# Fitting a minibinder to a Lin1244/Lin1753-like domain

How does a small protein grip a surface that combines an exposed strand edge, greasy side chains and scattered charges? The strand offers backbone hydrogen bonds, the nonpolar groups need partners of suitable shape, and the charges need water or a counterpart. This is the problem posed by our target, a bacterial Lin1244/Lin1753-like N-terminal domain-containing protein.

Target sequence: MDYFPFDVDFFEDEKIAAISGEFGLKGEIVAVKLLCAIYRNGYFILWSDMLRLKILRDLPGVSPDLLDKIVNRLVRWEFFDKALFDSVGVLTSRGIQKRYLSVARRRTGTEEMPYLVVDVDGNPLQSELLSTETPQSKVNERKKEIFPL

Starting binder, 82 residues: MSKKEERRKLIKKLAKEAAKEIAEAYEENEDEEDFENALSQLLDDAKDNISDADFILFLKNVLYYLPIFTGDKPKYIWIKIN

Co-folded model of the target and the binder:
Amino acid sequence: MDYFPFDVDFFEDEKIAAISGEFGLKGEIVAVKLLCAIYRNGYFILWSDMLRLKILRDLPGVSPDLLDKIVNRLVRWEFFDKALFDSVGVLTSRGIQKRYLSVARRRTGTEEMPYLVVDVDGNPLQSELLSTETPQSKVNERKKEIFPL
Amino acid sequence: MSKKEERRKLIKKLAKEAAKEIAEAYEENEDEEDFENALSQLLDDAKDNISDADFILFLKNVLYYLPIFTGDKPKYIWIKIN
Repeated sequence: MDYFPFDVDFFEDEKIAAISGEFGLKGEIVAVKLLCAIYRNGYFILWSDMLRLKILRDLPGVSPDLLDKIVNRLVRWEFFDKALFDSVGVLTSRGIQKRYLSVARRRTGTEEMPYLVVDVDGNPLQSELLSTETPQSKVNERKKEIFPL
Repeated sequence: MSKKEERRKLIKKLAKEAAKEIAEAYEENEDEEDFENALSQLLDDAKDNISDADFILFLKNVLYYLPIFTGDKPKYIWIKIN
């Protein structure tokens, strides 16, 4: 069973607070469901009609119009990367990728990791970097190494 | 008060009680690994037994109450991807 690292300050993040101020608990629920979907797919996911329908099925209290508004606000407030969403319809973020790379240790050989907005050490890229390929990941065995407290 | 509102009040109460129990165990043990494991087990049990919407409300309230009782908190918690 795979696990993902959830920031304990998630609900206090200013972008999530804005979502909560506009949409209440439903906005927060949608945001967490999207994180689960993203980490299930690695560190990014296409905002496809199929994903949209799966979320609506799981959240009967959320209308299609409400879901679309919440996703667009998450992008507008840059909880998700706006440039990637606008250009290729991908949901990802710097924070998601930093946490993913912290868990997914160094790979042998060369693999392309599309849509990265951070370097392999998790630091911000200063330029507009465009990527085109799908990633691979290995997670969960490493969580003690990632969070030594 | 609607049945949904009553259920949400129950979820908030259960989250507060669970956070208190974990915090009391942590104060006695002071082992961060046991604390993280207890918290992960709590969240796994909740995720397996309640709806996604109720789980997220539960999670939000656990994270709200936990630092109130412990005076401390981890940086991350581990959530099942399903």

All structures and outcomes here are computed, and none has been confirmed by experiment.

The binder's strand pairs with the target's N-terminal strand, while its third helix lies against target F6, F11, L25, I29 and V32. Each variant is built on and compared with the baseline, the best design so far. Mutations always refer to the binder.

## I81F

We need a binder at least as good as the baseline. Does I81F clear that bar?

Result: No, it is predicted to fall far short. Just past the binder's strand, I81 nestles against target D2, Y3, F4, Y39 and R40, with backbone hydrogen bonds to D2 and R40. F81 gives these up and lies against target V32, K33 and C36. The ring probably cannot fit the original niche.

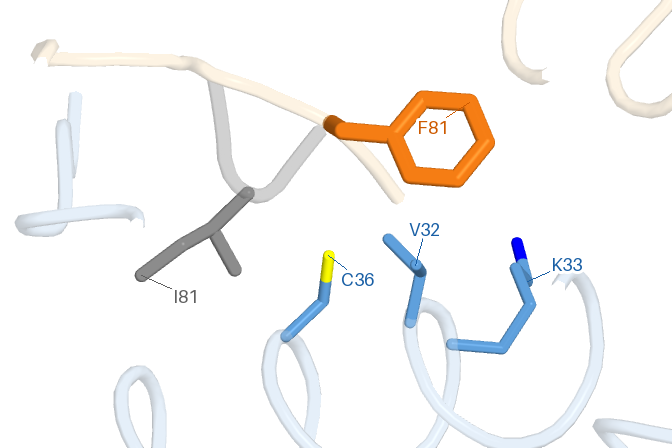
I81F near target V32, K33 and C36, with the old binder laid onto the new pose, the old side chain gray, the new one orange and target residues blue. Each close-up shows one of several predicted models, with close polar atoms joined by dashes; the text counts only contacts that most of the models share.

## I79V

Is I79V positive, negative or null for affinity?

Result: Negative, by prediction. Both strand residues hydrogen-bond to the backbone of target F4 and touch F4 and F6. Valine is one carbon smaller and may fill that space less well, even though binder N82 gains a hydrogen bond to target R40.

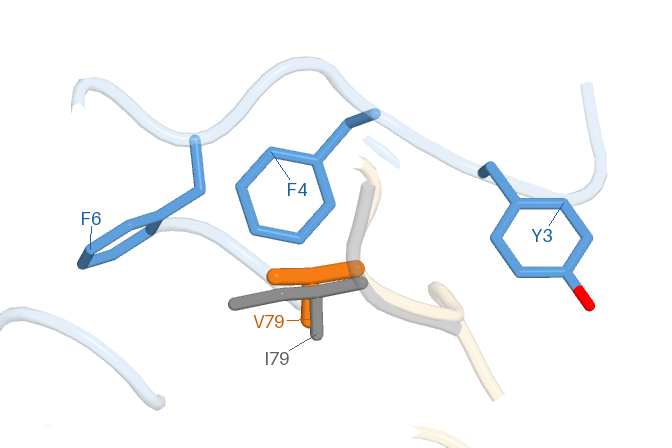
I79V with target Y3, F4 and F6.

## I77V

What would you expect I77V to do to binding strength?

Result: Probably strengthen it, according to the model. This strand position keeps its backbone bond and packing with target F6 but stops touching V8, and binder L59 loses target F11. Lost contacts do not explain a gain, though the smaller side chain may let the strand settle more comfortably. I77V enters the baseline.

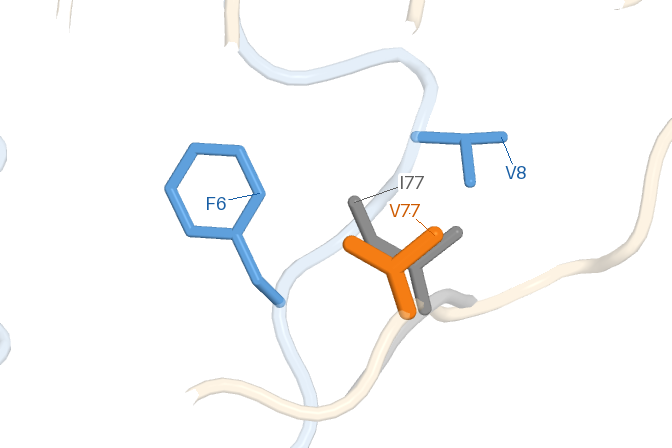
I77V with target F6 and V8.

## P74Y

Does P74Y reduce affinity for the target?

Result: Yes, predicted affinity decreases. In the loop before the binder's strand, proline and tyrosine both merely graze target V8, and neighboring K73 loses its contact with V8. Proline's rigid ring may help shape this loop.

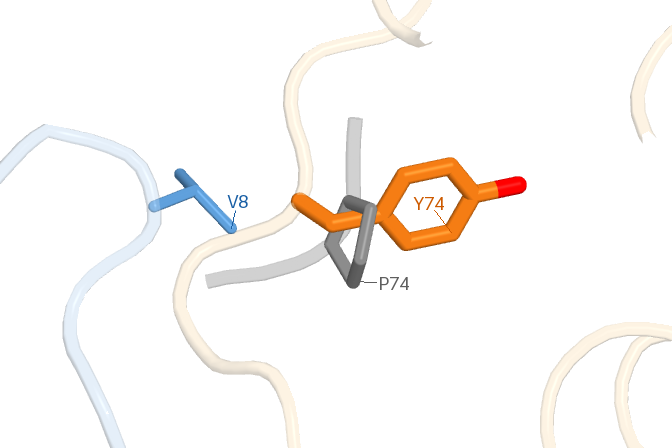
P74Y with target V8.

## P67G + P74V + I79L

If we introduce P67G + P74V + I79L, does binding go down?

Result: Yes, it drops in the prediction. Position 67, in the third helix, has no stable target contact either way, V74 still grazes target V8, and L79 keeps isoleucine's partners. Binder K73 loses target V8 and its salt bridge to D9, and L57 loses target L25, while L59 regains F11. Removing two prolines may loosen the binder, but no single mutation can be blamed here.

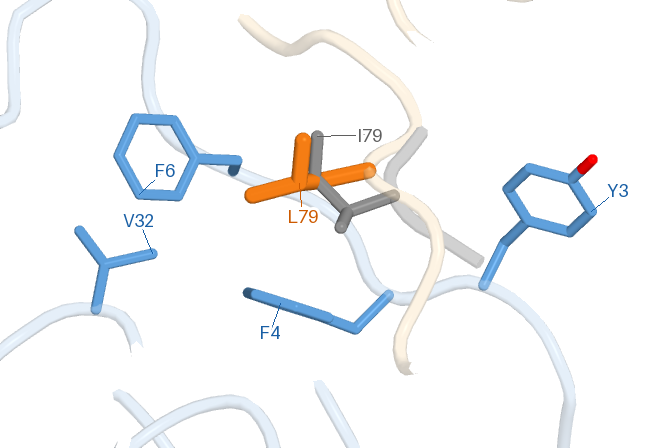
I79L with target Y3, F4, F6 and V32.

## W78M

Does W78M bind more tightly or more loosely than the baseline?

Result: Neither; it is expected to bind about as well. Methionine still covers target Y3, F4 and P5 from the strand, although it misses V103. Tryptophan's extra reach seems dispensable, but the baseline retains W78.

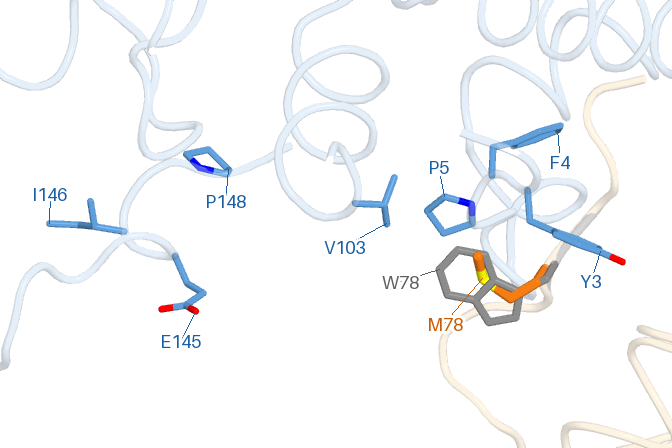
W78M with target Y3, F4, P5, V103, E145, I146 and P148.

## L63T + Y76T + N82Q

Does L63T + Y76T + N82Q at least match the baseline?

Result: Yes, and it is predicted to surpass it. In the third helix, L63 touches target F6, V8 and F11, whereas T63 keeps only V8. On the strand, Y76 reaches target P5, F6, D7, R99 and E145, whereas T76 keeps only P5. Terminal Q82 brushes target D2 as well as R40.

Binder P67 and P74 now rest on target V8 and I56 gains K33, while K73 loses V8 and D9. Smaller side chains may allow closer seating, and threonine suits a strand, but the credit belongs to the set. All three mutations join the baseline.

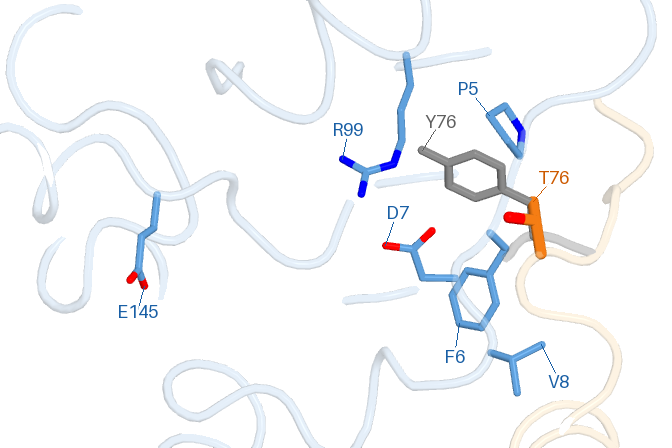
Y76T with target P5, F6, D7, V8, R99 and E145.

## D52E + A53F + P74Y

How would you rate D52E + A53F + P74Y for affinity?

Result: Negative, the model suggests. In the third helix, E52 preserves the salt bridge to target K33, and F53 adds K26 to alanine's contact with I29. However, Y74 weakens the loop's contact with target V8, and binder I56 loses K33. P74Y was unfavorable alone on an earlier baseline, so it may contribute.

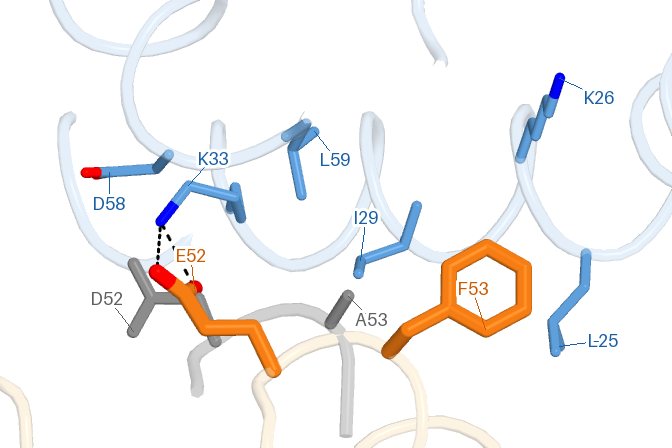
D52E and A53F with target L25, K26, I29, K33, D58 and L59.

## R8E

What, if anything, should R8E do to binding?

Result: Probably little, as modelled. R8, in the first helix, leans on target L25, which glutamate hardly reaches. Tolerance of a charge reversal suggests a peripheral contact. R8 stays.

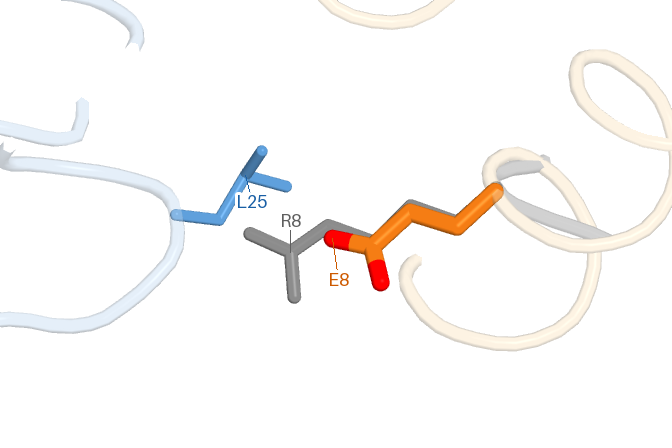
R8E with target L25.

## I56V + K60N + K75H

Does I56V + K60N + K75H lower affinity?

Result: Yes, computed affinity falls sharply. In the third helix, V56 keeps target I29 and V32 but trades K33 for F11 and E28. N60 still touches target F11, but replaces lysine's salt bridge to E28 with a hydrogen bond. In the loop, H75 retains the backbone bond to target V8. Lost charge pairing is a plausible cause, though it is not isolated.

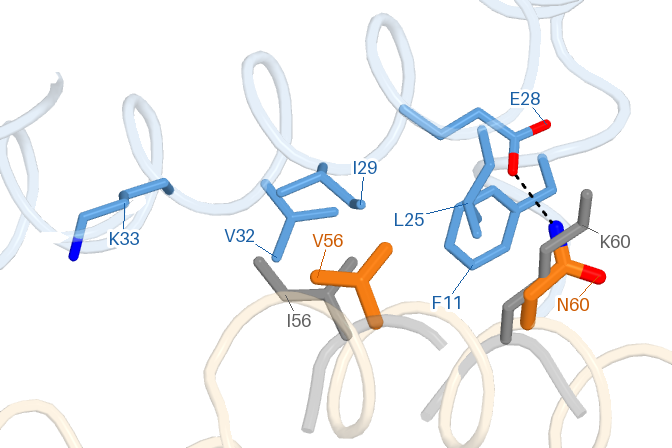
I56V and K60N with target F11, L25, E28, I29, V32 and K33.

## L59E

So if we introduce L59E, does binding go down?

Result: Yes, predicted binding drops steeply. Binder L59 extends from the third helix onto target F6. With glutamate, no reliable pose emerges, plausibly because burying a charge against a nonpolar ring is costly.

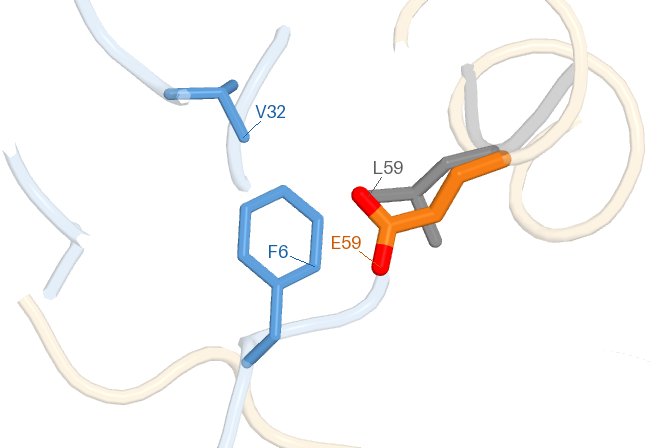
L59E laid onto the earlier design's pose, with target F6 and V32.

## I79T

Is binding tighter or looser with I79T?

Result: Much looser, in the prediction. The variant cannot be placed on the target with confidence. Threonine branches like isoleucine, but is smaller and would bring a hydroxyl to target F4 and F6. Together with I79V, this suggests a need for nonpolar bulk.

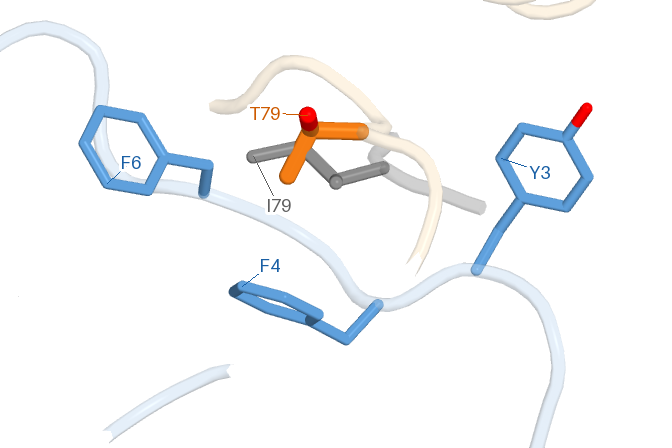
I79T with target Y3, F4 and F6.

## L59F

Can L59F equal or beat the baseline?

Result: No, it is modelled as far weaker. Phenylalanine keeps target F6 and adds F11 and V32, and binder T76 gains a hydrogen bond to target D7. Yet D44, in the second helix, loses its hydrogen bond and packing with target Y3. The larger ring may shift the binder, so being nonpolar seems insufficient.

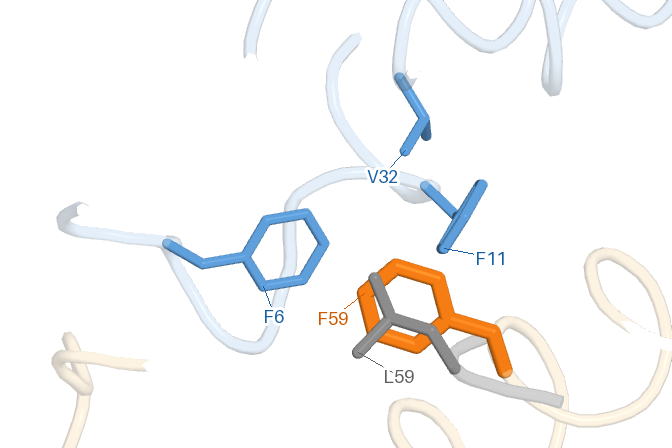
L59F with target F6, F11 and V32.

## L59I

Would you call L59I positive, negative or null?

Result: Strongly negative for predicted affinity. Isoleucine still touches target F6, but binder P74 loses target V8 and I81 loses its backbone bond to R40. Branching next to the backbone suits a helix less well and changes the packing surface. All three replacements point toward a need for leucine's particular shape.

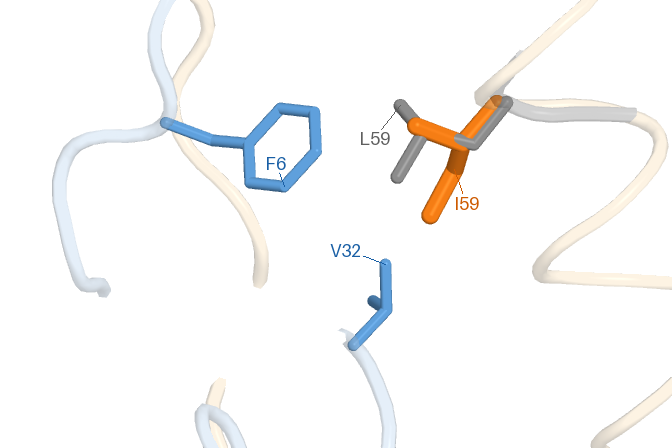
L59I with target F6 and V32.

## A53E + W78M + I79L

What do you expect from A53E + W78M + I79L?

Result: Probably weaker binding, by the computation. E53 keeps target I29 and adds L25, placing a charge near nonpolar groups. M78 again misses target V103, L79 retains F4 and F6, and binder I56 swaps target K33 for F11. W78M was neutral earlier, which casts suspicion on the other two mutations without separating them.

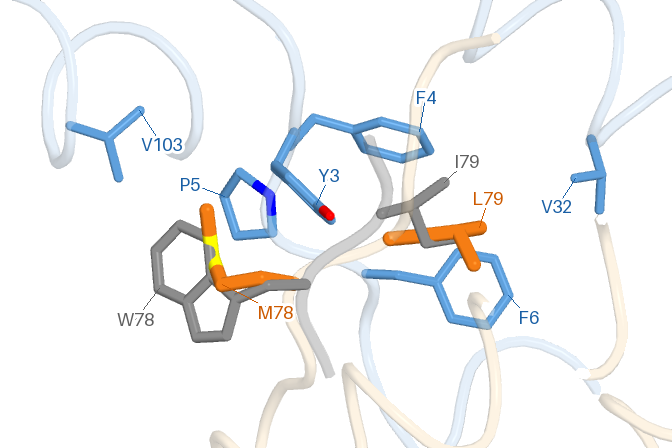
I79L and W78M with target Y3, F4, P5, F6, V32 and V103.

## I79L

Does I79L on its own reduce affinity?

Result: Yes, affinity is predicted to decrease. Leucine keeps the backbone bond to target F4 and the contacts with F4 and F6, but binder A53 loses target I29 and I56 again trades K33 for F11. Isoleucine's branching probably fits this strand position better. This mutation could account for the losses in both combinations containing it.

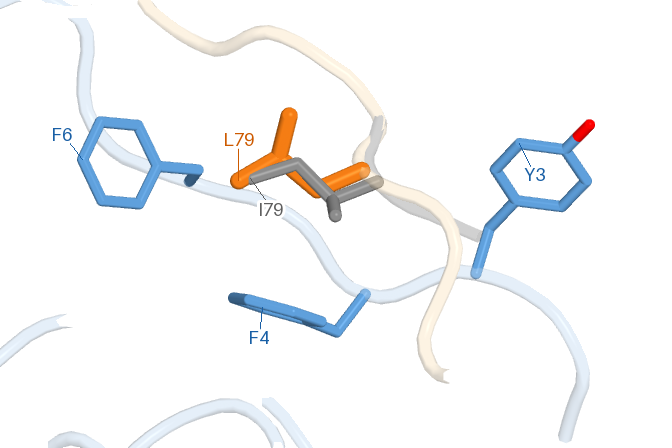
I79L with target Y3, F4 and F6.

## D52R + L57A + K75E

With D52R + L57A + K75E, does binding go down?

Result: Yes, the modelled drop is large. R52 abandons the salt bridge to target K33, instead touching D58 and hydrogen-bonding to its backbone. A57 loses leucine's hold on target L25, while E75 keeps the backbone bond to V8. Binder D44 also loses its hydrogen bond to target Y3. Both lost charge pairing and lost packing could matter.

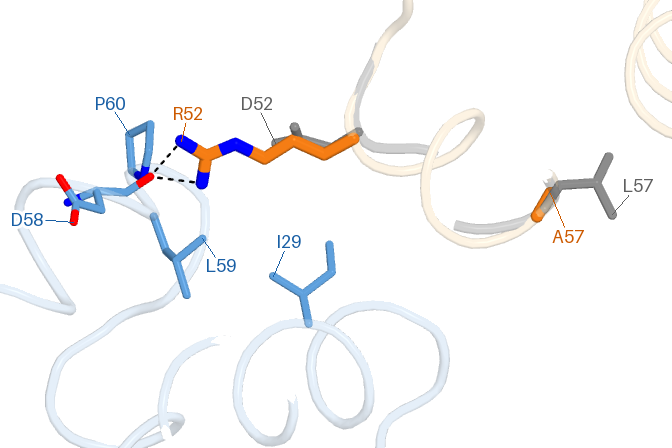
D52R and L57A with target I29, D58, L59 and P60, the old binder laid onto the new pose.

## K47E

Does K47E tighten or loosen binding?

Result: It is predicted to loosen it greatly. K47, in the second helix, sits near the positive target R40, so an acid might seem attractive. But E47 makes no lasting target contact, binder I81 loses its backbone bond to R40, and P74 loses target V8. The contacts do not show why this mutation disturbs them.

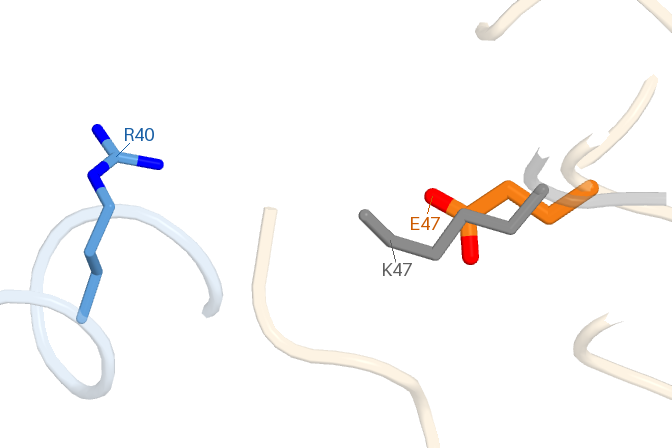
K47E with target R40.

## K80H

Does K80H hold its own against the baseline?

Result: Yes, it is predicted to roughly match it. Both side chains lie against target Y3 from the strand, so a full positive charge seems unnecessary. K80 stays.

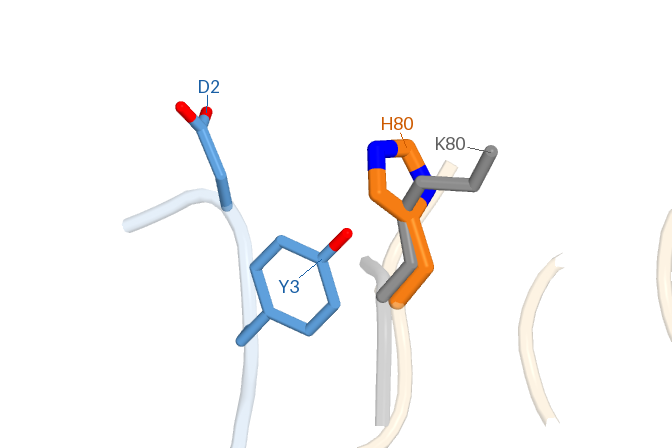
K80H with target D2 and Y3.

## What the target asks of a binder

The best design carries L63T + Y76T + I77V + N82Q and is predicted to bind far better than the start.

Final sequence: MSKKEERRKLIKKLAKEAAKEIAEAYEENEDEEDFENALSQLLDDAKDNISDADFILFLKNVTYYLPIFTGDKPKTVWIKIQ

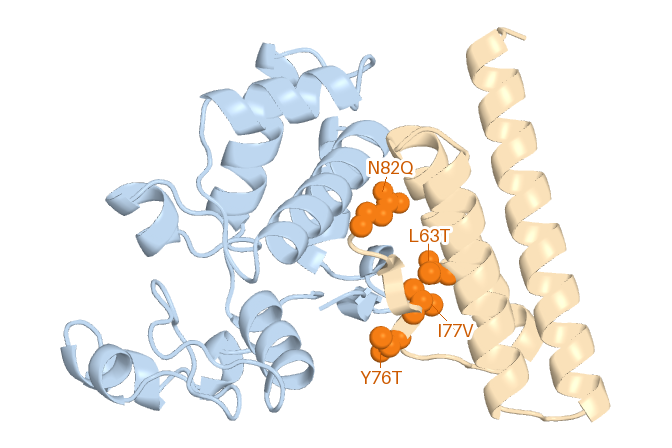
The final complex, with the target pale blue, the binder pale orange and side chains that differ from the start as orange spheres.

The predictions favor a binder whose backbone at 75, 77, 79 and 81 pairs with target V8, F6, F4 and D2. Along this edge they prefer valine at 77, isoleucine at 79 and 81, and proline at 74. In the third helix they favor leucine at 59 against target F6, over charged, aromatic or differently branched alternatives.

Evidence from combined mutations supports threonines at binder 63 and 76 with glutamine at 82. It also supports keeping nonpolar I56 and L57 against the target's helical patch, and the salt bridges from binder D52 to target K33 and binder K60 to target E28. Binder positions 8, 78 and 80 tolerate the replacements tried.

The predictions argue against polar groups at 59 or 79, phenylalanine at 81 and glutamate at 47. Above all, they favor side chains that fit their space over those that simply touch more of the target.